Client: The target is a PilZ domain-containing protein from Gammaproteobacteria.

Target sequence: MNLDLNRPYRKNLTSHGLIYMGGEEQEIIIKDISLTGVLAELKCDQASPKDAKDIFNMLSASTTIDLYLPEMRLAGEAEVVRVDMLNNHILLALEFRNITYDVDNQLYKRKVYRKNMTVPGRILLNGEYHEFHTVNASVDGLMINLAESIAVDAGEITVFEIERLALEGEIKVIWAERTADGGILLGLQYVHMEKTVIKGVPRFAR

Starting minibinder: MKVRFEVRRVEVDGRETESLTVTIEADEAEMDELRSLLAHNPGSPVWRLLSERIRRRRTPGGIITFVINRLRRR

Predicted structure:
Amino acid sequence: MNLDLNRPYRKNLTSHGLIYMGGEEQEIIIKDISLTGVLAELKCDQASPKDAKDIFNMLSASTTIDLYLPEMRLAGEAEVVRVDMLNNHILLALEFRNITYDVDNQLYKRKVYRKNMTVPGRILLNGEYHEFHTVNASVDGLMINLAESIAVDAGEITVFEIERLALEGEIKVIWAERTADGGILLGLQYVHMEKTVIKGVPRFAR
Amino acid sequence: MKVRFEVRRVEVDGRETESLTVTIEADEAEMDELRSLLAHNPGSPVWRLLSERIRRRRTPGGIITFVINRLRRR
């Protein structure tokens, strides 16, 4: 056997990352990666170590997690295939689902993770409230879809509400695009918000 | 103590199901600790089922496997 007893203390780790699991961001160490998935270890918080009950509750709520691997410049959704817990080590076998590569930084100059999510909300446009569904959300803004095409100018500031996220405030229209089905997509940036942490949306901003 | 969670997704008749398999391998001391922890969470239906399976064991340690199936939403 060529295992060195001091191997856990050597700096031979390849990559670090973040996952959003159980409503919180957690650091991971990448142990192995392929085109279809990743094997990762959760970095244990000695003050609040996770036990089997915590893992069970997280998986019972959802087996889908968000991940961000900065050195590989990818982020997105993965599904948990397996979790192994042994001697205070927690290993996750994850299978990629909806991965966004560094294309966002090059094409859109975005600086934050955008989580795909569909939740209803309403926005004040042209003196009336219109219902929308989100397409994605980040700590900086939203992309929303309205089923009805409405004349909206970039730069307009208005108010919005998404009850499920306990999120409301002022938002600026950055861009608007007509959809093929007769609706409109809006890219929005928060202008004034009471909270900087948005329920269900990881920050991943480092 | 060794704990493994496995998630398996299968499609049957156009319906996607998900099974969560939990495998626990523990010695006598670890099993006693688990029993104590589960006693402090008596209200959860899932923990009640797990507790029942652990209590049925008369040996000091071993392997317990527990499966939960659910319909996955698309």
């Amino acid at each position: 056997m060529n295992l060195d007893l001091n191997r856990p203390y050597r700096k031979n780790l390849t990559s670090h990352g973040l996952i959003y699991m159980g409503g919180e961001e957690q650091e991971i160490i990448i142990k192995d990666i392929s085109l279809t998935g990743v094997l990762a270890e959760l970095k244990c918080d000695q003050a609040s170590p996770k036990d089997a009950k915590d893992i069970f509750n997280m998986l019972s709520a959802s087996t889908t997690i968000d991940l961000y691997l900065p050195e590989m410049r990818l982020a997105g959704e993965a599904e948990v295939v397996r979790v192994d817990m042994l001697n205070n080590h927690i290993l996750l076998a994850l299978e990629f689902r909806n991965i966004t590569y560094d294309v966002d930084n090059q094409l859109y100059k975005r600086k934050v993770y955008r989580k795909n999510m569909t939740v209803p909300g309403r926005i004040l446009l042209n003196g009336e409230y219109h219902e929308f569904h989100t397409v994605n959300a980040s700590v900086d803004g939203l992309m929303i879809n309205l089923a009805e095409s409405i004349a909206v100018d970039a730069g307009e500031i208005t108010v919005f509400e998404i009850e499920r996220l306990a999120l409301e405030g002022e938002i600026k229209v950055i861009w608007a695009e007509r959809t093929a089905d007769g609706g409109i997509l809006l890219g929005l940036q928060y202008v004034h918000m009471e909270k900087t942490v948005i329920k269900g949306v990881p920050r991943f901003a480092r | 103590m060794k704990v493994r969670f496995e998630v398996r997704r299968v499609e049957v008749d156009g319906r996607e199901t998900e099974s969560l398999t939990v495998t626990i391998e523990a010695d006598e001391a670890e099993m006693d600790e688990l029993r104590s922890l589960l006693a402090h969470n008596p209200g959860s239906p899932v923990w009640r089922l797990l507790s029942e399976r652990i209590r049925r064991r008369r040996t000091p340690g071993g392997i317990i496997t527990f499966v939960i199936n659910r319909l996955r939403r698309r």

Consultant: Every structure and effect discussed here is predicted, and none rests on a binding measurement.

Client: What does L37F+V46H do to the binder?

Consultant: Leu37, in the helix, has no steady target contact, and the loop residue Val46 only grazes target Phe56. Predicted affinity rises, so this mutant becomes the parent sequence. Phe37 lies against target Pro49, Lys50 and Lys53, while His46 meets target Phe56. Both probably bury more surface, though their contributions can't be separated.

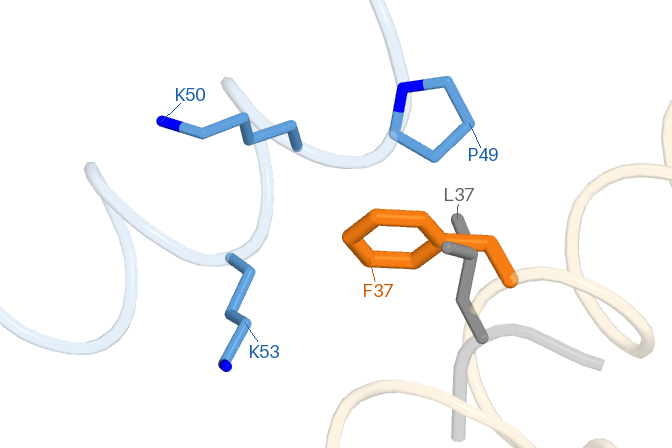
L37F near target Pro49, Lys50 and Lys53, with the old side chain gray, the new one orange and target residues blue. Throughout, dashed lines are the polar contacts of just the one model drawn; the text counts only contacts that most of the models share.

Client: And R4H+L34Y?

Consultant: Arg4 rests against target Arg82 and forms a salt bridge with target Asp84; Leu34 brushes target Pro49. The mutant comes out behind in the prediction. Tyr34 reaches target Ala52 and Lys53, but His4 offers Asp84 only a hydrogen bond. Losing the charge pair may outweigh the added packing.

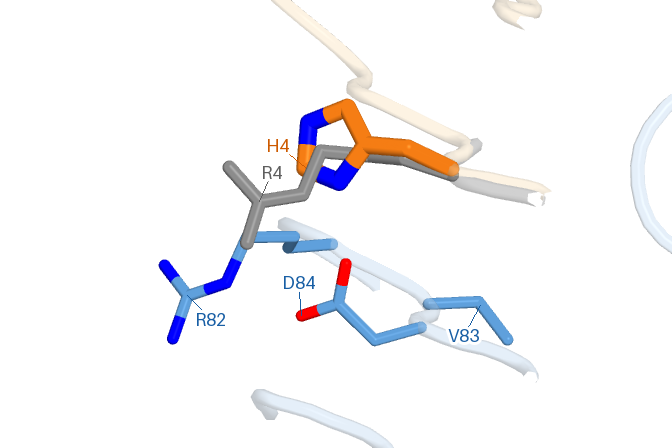
R4H beside target Arg82, Val83 and Asp84.

Client: What about F5M+F37L?

Consultant: Phe5, on the first strand, sits among target Ala52, Ile55, Phe56, Leu59 and Val83, and Phe37 covers target Pro49, Lys50 and Lys53. The modelled interaction gets weaker. Met5 keeps the backbone hydrogen bond to Val83 but loses the packing there, and Leu37 misses Lys53. Aromatic rings may fill these spaces better.

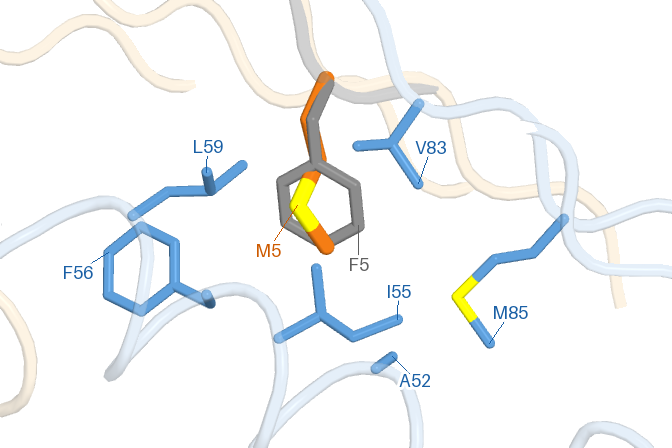
F5M among target Ala52, Ile55, Phe56, Leu59 and Val83.

Client: How does E6D+E25R+N41M fare?

Consultant: Glu6 leans on target Arg82, Glu25 has no steady contact, and Asn41 skims target Lys53. Predicted affinity increases, and all three substitutions join the parent sequence. The pose shifts, with Met41 settling on target Phe56 and binder Ser36 hydrogen-bonding to Lys53. Asp6 hardly touches the target and Arg25 makes no steady contact, so hydrophobic cover for Phe56 is a plausible explanation.

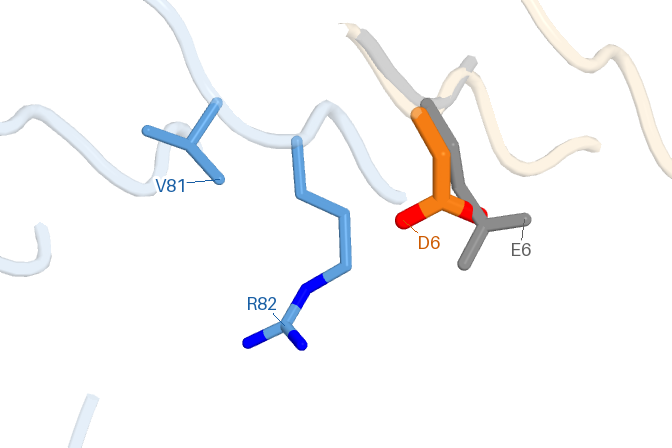
E6D next to target Val81 and Arg82.

Client: What happens with R4L+R72N?

Consultant: Arg4 pairs with target Asp84, and Arg72 hydrogen-bonds to the backbone of target Leu59 and Ser60. The change is computed to be unfavorable. Leu4 touches target Arg82 and Asp84 but cannot form a salt bridge, and the shorter Asn72 loses steady contact. Either missing polar link could be responsible.

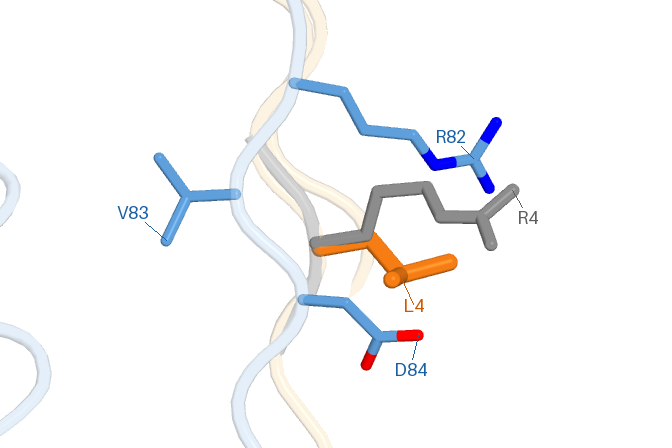
R4L alongside target Arg82, Val83 and Asp84.

Client: And E18F+L20D+M41E?

Consultant: Glu18 hydrogen-bonds to target Thr63, while Leu20 and Met41 both lie against target Phe56. Predicted affinity falls sharply, and the pose is too uncertain to read contacts from. Two carboxylates beside an aromatic ring would be costly to strip of water, which may explain it.

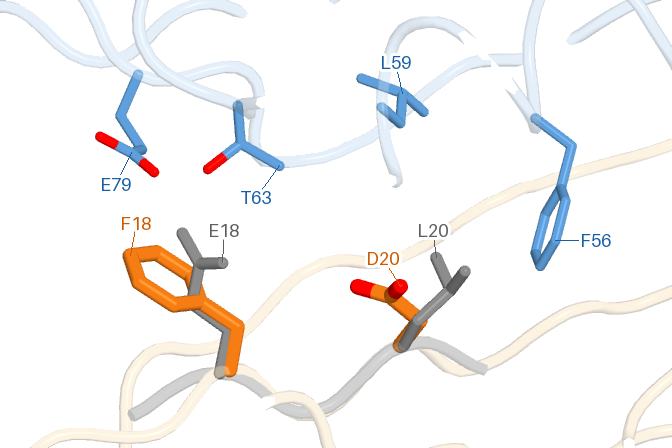
E18F and L20D with target Phe56, Leu59, Thr63 and Glu79.

Client: What does M41A+W47K give?

Consultant: Met41 and Trp47 both cover target Phe56, and Trp47 also touches and hydrogen-bonds to target Ser60. The modelled interaction gets much weaker. Neither Ala41 nor Lys47 holds a steady contact, and the binder's helix loses some contacts with target Ala52 and Lys53. A methyl group and a charged chain probably cannot replace so much nonpolar surface.

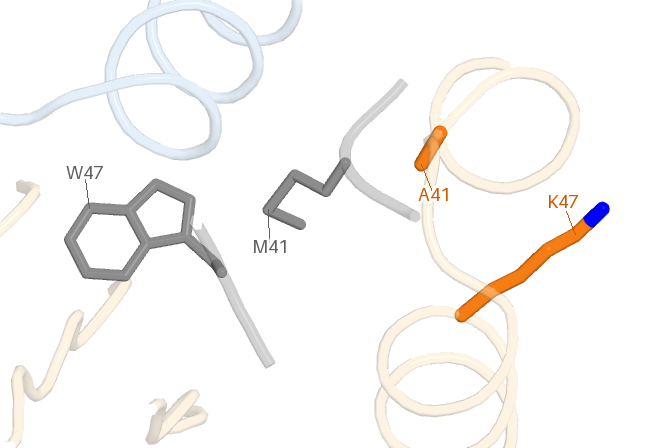
W47K and M41A, with the old binder laid onto the new pose.

Client: How about V3Y+R4V+H46L?

Consultant: Val3 touches target Ala52 and pairs backbones with target Met85, Arg4 bridges to target Asp84, and His46 now rests on target Ser60. This mutant comes out far behind in the prediction. Tyr3 preserves the backbone pairing, but Val4 gives up the salt bridge and Leu46 has no steady contact. Those losses are likely contributors, although the bulky tyrosine can't be excluded.

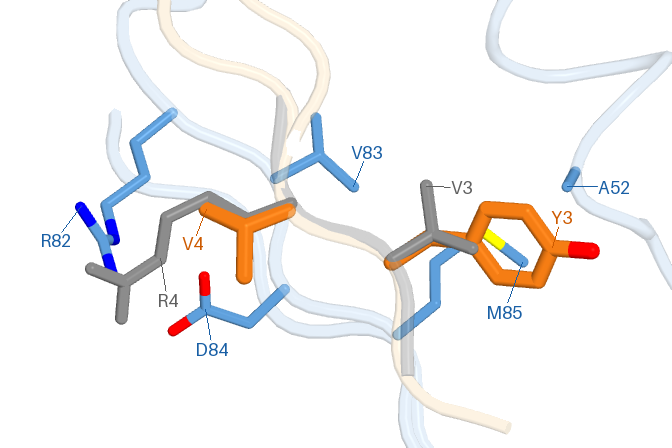
V3Y and R4V near target Ala52, Arg82, Asp84 and Met85.

Client: What is the effect of V7R+E18D+F37L?

Consultant: Val7 pairs backbones with target Val81 and, like Glu18, touches target Thr63. Phe37 spans target Ala52, Lys53 and Phe56. Predicted affinity decreases steeply, and no reliable pose emerges. A long, charged side chain in valine's place might disturb the strand pairing, but there are no contacts to confirm that.

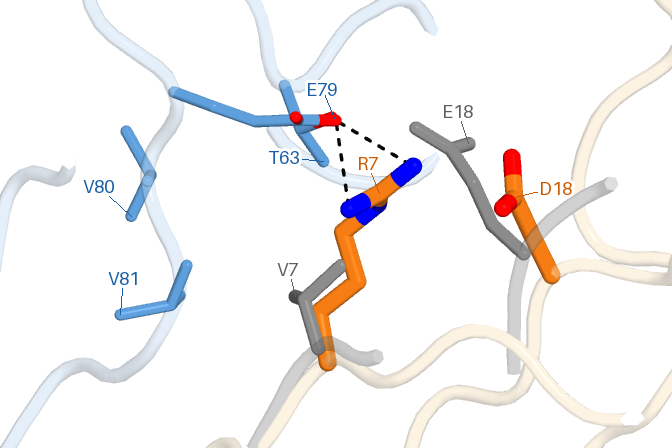
V7R and E18D with target Thr63, Glu79, Val80 and Val81.

Client: And R4K+V7L?

Consultant: Arg4 holds the salt bridge to target Asp84, and Val7 nestles against target Thr63 and Val81. The pair is computed to be strongly unfavorable. Lys4 touches Asp84 without the bridge; Leu7 adds target Leu59, while binder Glu18 stops packing against Thr63. Despite the similar chemistry, arginine's reach or valine's strand-friendly beta branching may matter.

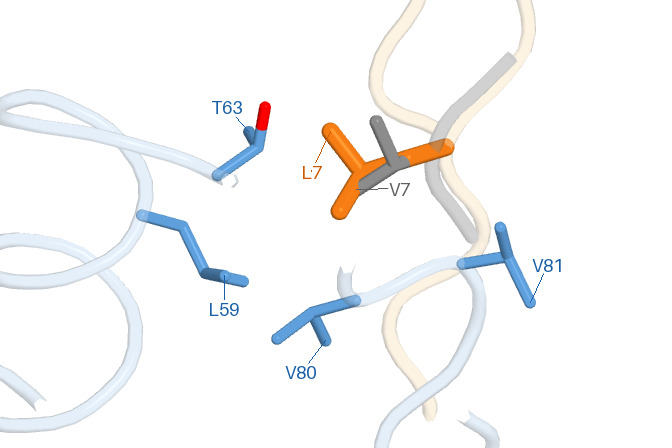
V7L among target Leu59, Thr63, Val80 and Val81.

Client: What about R9K+F37P+H40F?

Consultant: Arg9 forms a salt bridge with target Glu79. Phe37 and His40 both contact target Lys53 and Phe56, and His40 hydrogen-bonds to target Asn57. There is a large fall in predicted affinity. Lys9 loses the bridge, Pro37 has no steady contact, and Phe40 merely grazes Lys53. Proline, lacking a backbone NH, may also distort the helix.

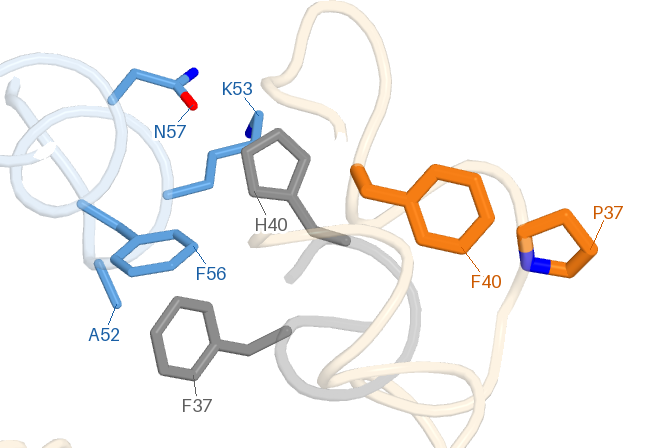
H40F and F37P facing target Ala52, Lys53, Phe56 and Asn57.

Client: How does M1S+F37W do?

Consultant: Met1 lightly touches target Met85 and Leu86, while Phe37 fits against target Ala52, Lys53 and Phe56. The modelled interaction gets far weaker. Ser1 remains peripheral. Trp37 loses Ala52, binder Ser36 loses its hydrogen bond, and binder His40 no longer lies against Lys53 and Phe56. The larger ring plausibly keeps the helix from seating.

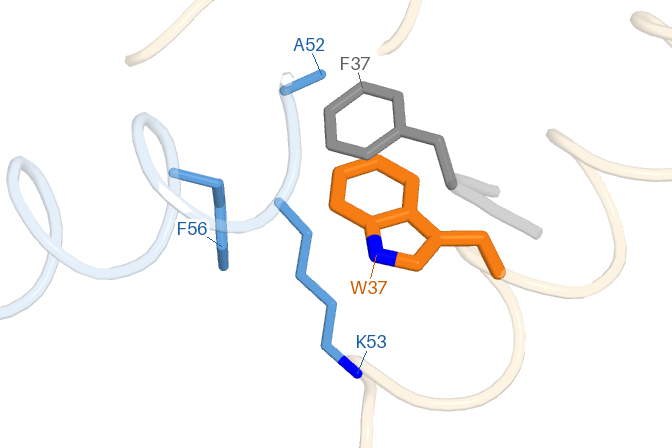
F37W against target Ala52, Lys53 and Phe56.

Client: And V7R+F37L, leaving Glu18 alone?

Consultant: Val7 contacts target Thr63 and Val81, and Phe37 contacts target Ala52, Lys53 and Phe56. In the prediction, the mutant comes out far behind. Arg7 gains hydrogen bonds to the backbone of target Leu59 and Val80, but binder Glu18 loses Thr63 and Leu37 misses Phe56. Arginine may crowd out its neighbor, so extra hydrogen bonds need not mean a net gain.

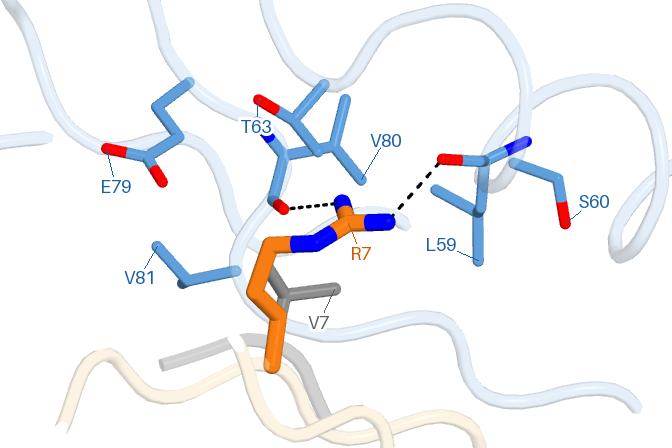
V7R near target Leu59, Thr63, Val80 and Val81.

Client: What does K2M+N69Y do?

Consultant: Lys2 lies on target Leu86, and Asn69 has no steady contact. The change is computed to be favorable, and both substitutions enter the parent sequence. Met2 keeps the Leu86 contact, and Tyr69 has no steady partner. Binder Arg73 takes over from Arg72 in bonding to the backbone of target Leu59 and Ser60. These contacts don't clearly explain the gain.

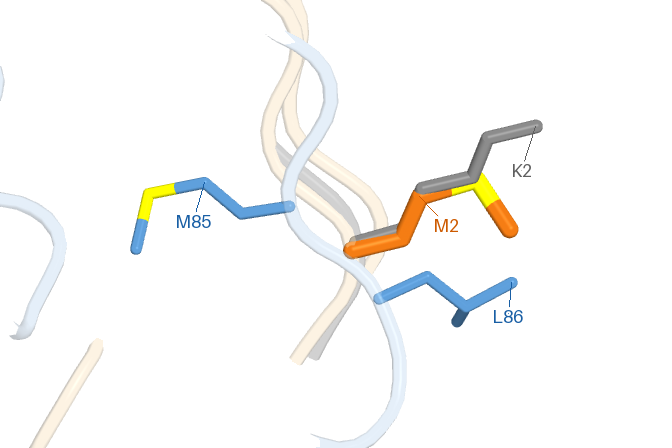
K2M beside target Met85 and Leu86.

Client: How about F5V+M41Y?

Consultant: Phe5 fills the patch formed by target Ala52, Ile55, Phe56, Leu59, Val83 and Met85, and Met41 touches Phe56. Predicted affinity decreases. Tyr41 still reaches Phe56, but Val5 retains only its backbone bond to Val83. Valine is probably too small for this patch.

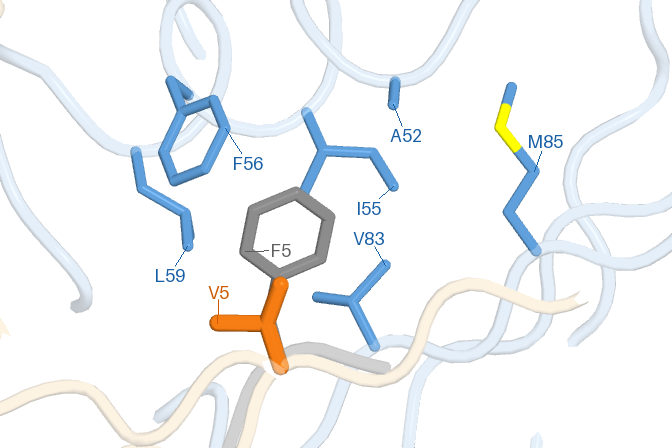
F5V among target Ala52, Ile55, Phe56, Leu59, Val83 and Met85.

Client: And M2R+T23D?

Consultant: Met2 rests on target Leu86; Thr23 has no steady contact. Predicted affinity is about the same, so the parent sequence stays. Arg2 also lies on Leu86, and Asp23 finds no steady partner. A long side chain seems enough for that contact, charged or not.

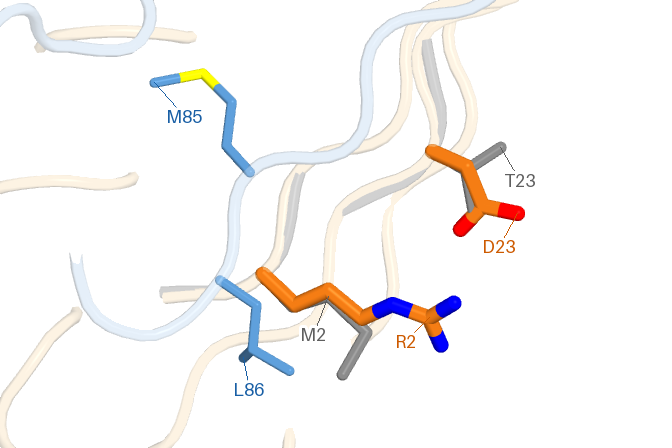
M2R and T23D, with target Met85 and Leu86.

Client: What about M2R+V7I?

Consultant: Met2 contacts target Leu86, and Val7 contacts target Thr63 and Val81. The mutant comes out roughly level in the prediction and isn't carried forward. Arg2 keeps Leu86, while Ile7 adds target Leu59 and Val80. Isoleucine is beta-branched like valine, which may be why it is tolerated.

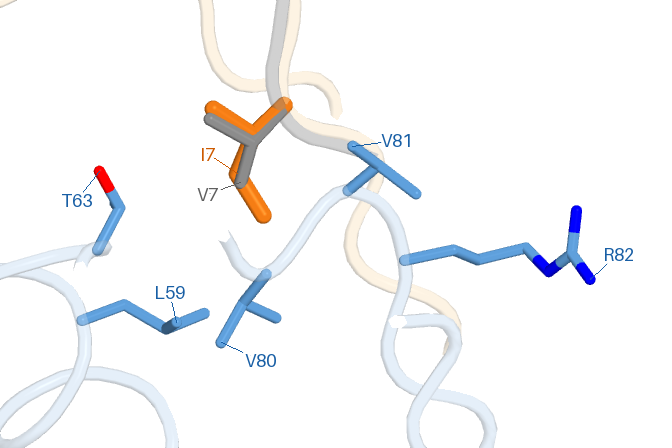
V7I near target Leu59, Thr63, Val80 and Val81.

Client: What happens with V3I+D6E+F37L?

Consultant: Val3 touches target Ala52 and Met85, Asp6 now forms a salt bridge with target Arg82, and Phe37 meets target Ala52, Lys53 and Phe56. The modelled interaction is essentially unchanged, and the parent sequence stands. Ile3 keeps only its backbone bond, Glu6 touches Arg82 without the bridge, and Leu37 misses Phe56. The contacts don't explain why this costs so little, but the result hints that V7R was the larger problem in V7R+F37L.

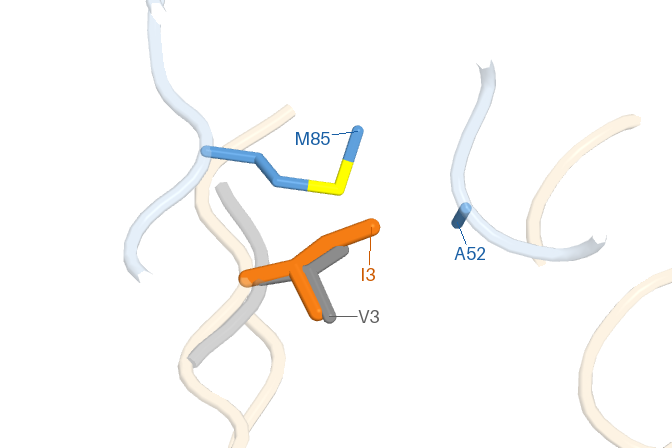
V3I beside target Ala52 and Met85.

Client: Which design is best overall?

Consultant: The one carrying K2M+E6D+E25R+L37F+N41M+V46H+N69Y. It comes out far ahead of the start in the prediction, with a confidently modelled interface.

Its sequence: MMVRFDVRRVEVDGRETESLTVTIRADEAEMDELRSFLAHMPGSPHWRLLSERIRRRRTPGGIITFVIYRLRRR

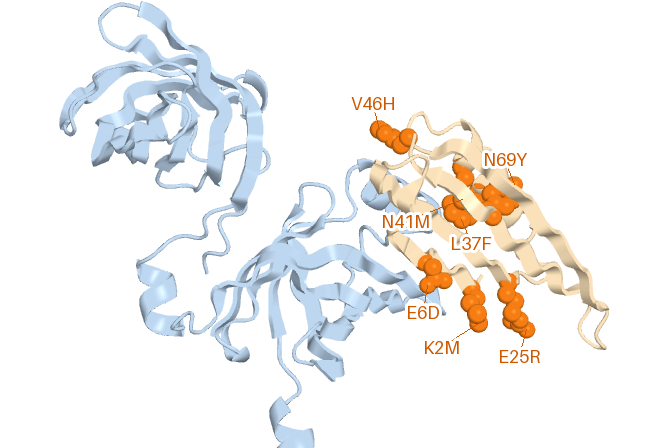
The final complex, with the target pale blue, the binder pale orange and side chains that differ from the start as orange spheres.

Client: So what does this target want from a binder?

Consultant: The predictions favor a strand whose residues 3, 5 and 7 pair with the backbone of target Met85, Val83 and Val81. Position 5 does best as phenylalanine, filling the hydrophobic patch, and position 7 as valine or isoleucine. Binder Arg4 and Arg9 complement target Asp84 and Glu79, and binder Glu18 hydrogen-bonds to target Thr63.

They also favor surrounding target Phe56 with nonpolar or aromatic side chains, here binder Leu20, Phe37, Met41 and Trp47, edged by hydrogen bonds from binder Ser36 and His40 to target Lys53 and Asn57. Binder positions 2 and 6 look more forgiving, and leucine can be tolerated at 37.

Because the substitutions come in groups, blame for any one is an inference. Still, the predictions argue against replacing binder Arg4, shrinking Phe5, putting arginine or leucine at 7, using proline or tryptophan at 37, and swapping the hydrophobic cover of target Phe56 for charged side chains.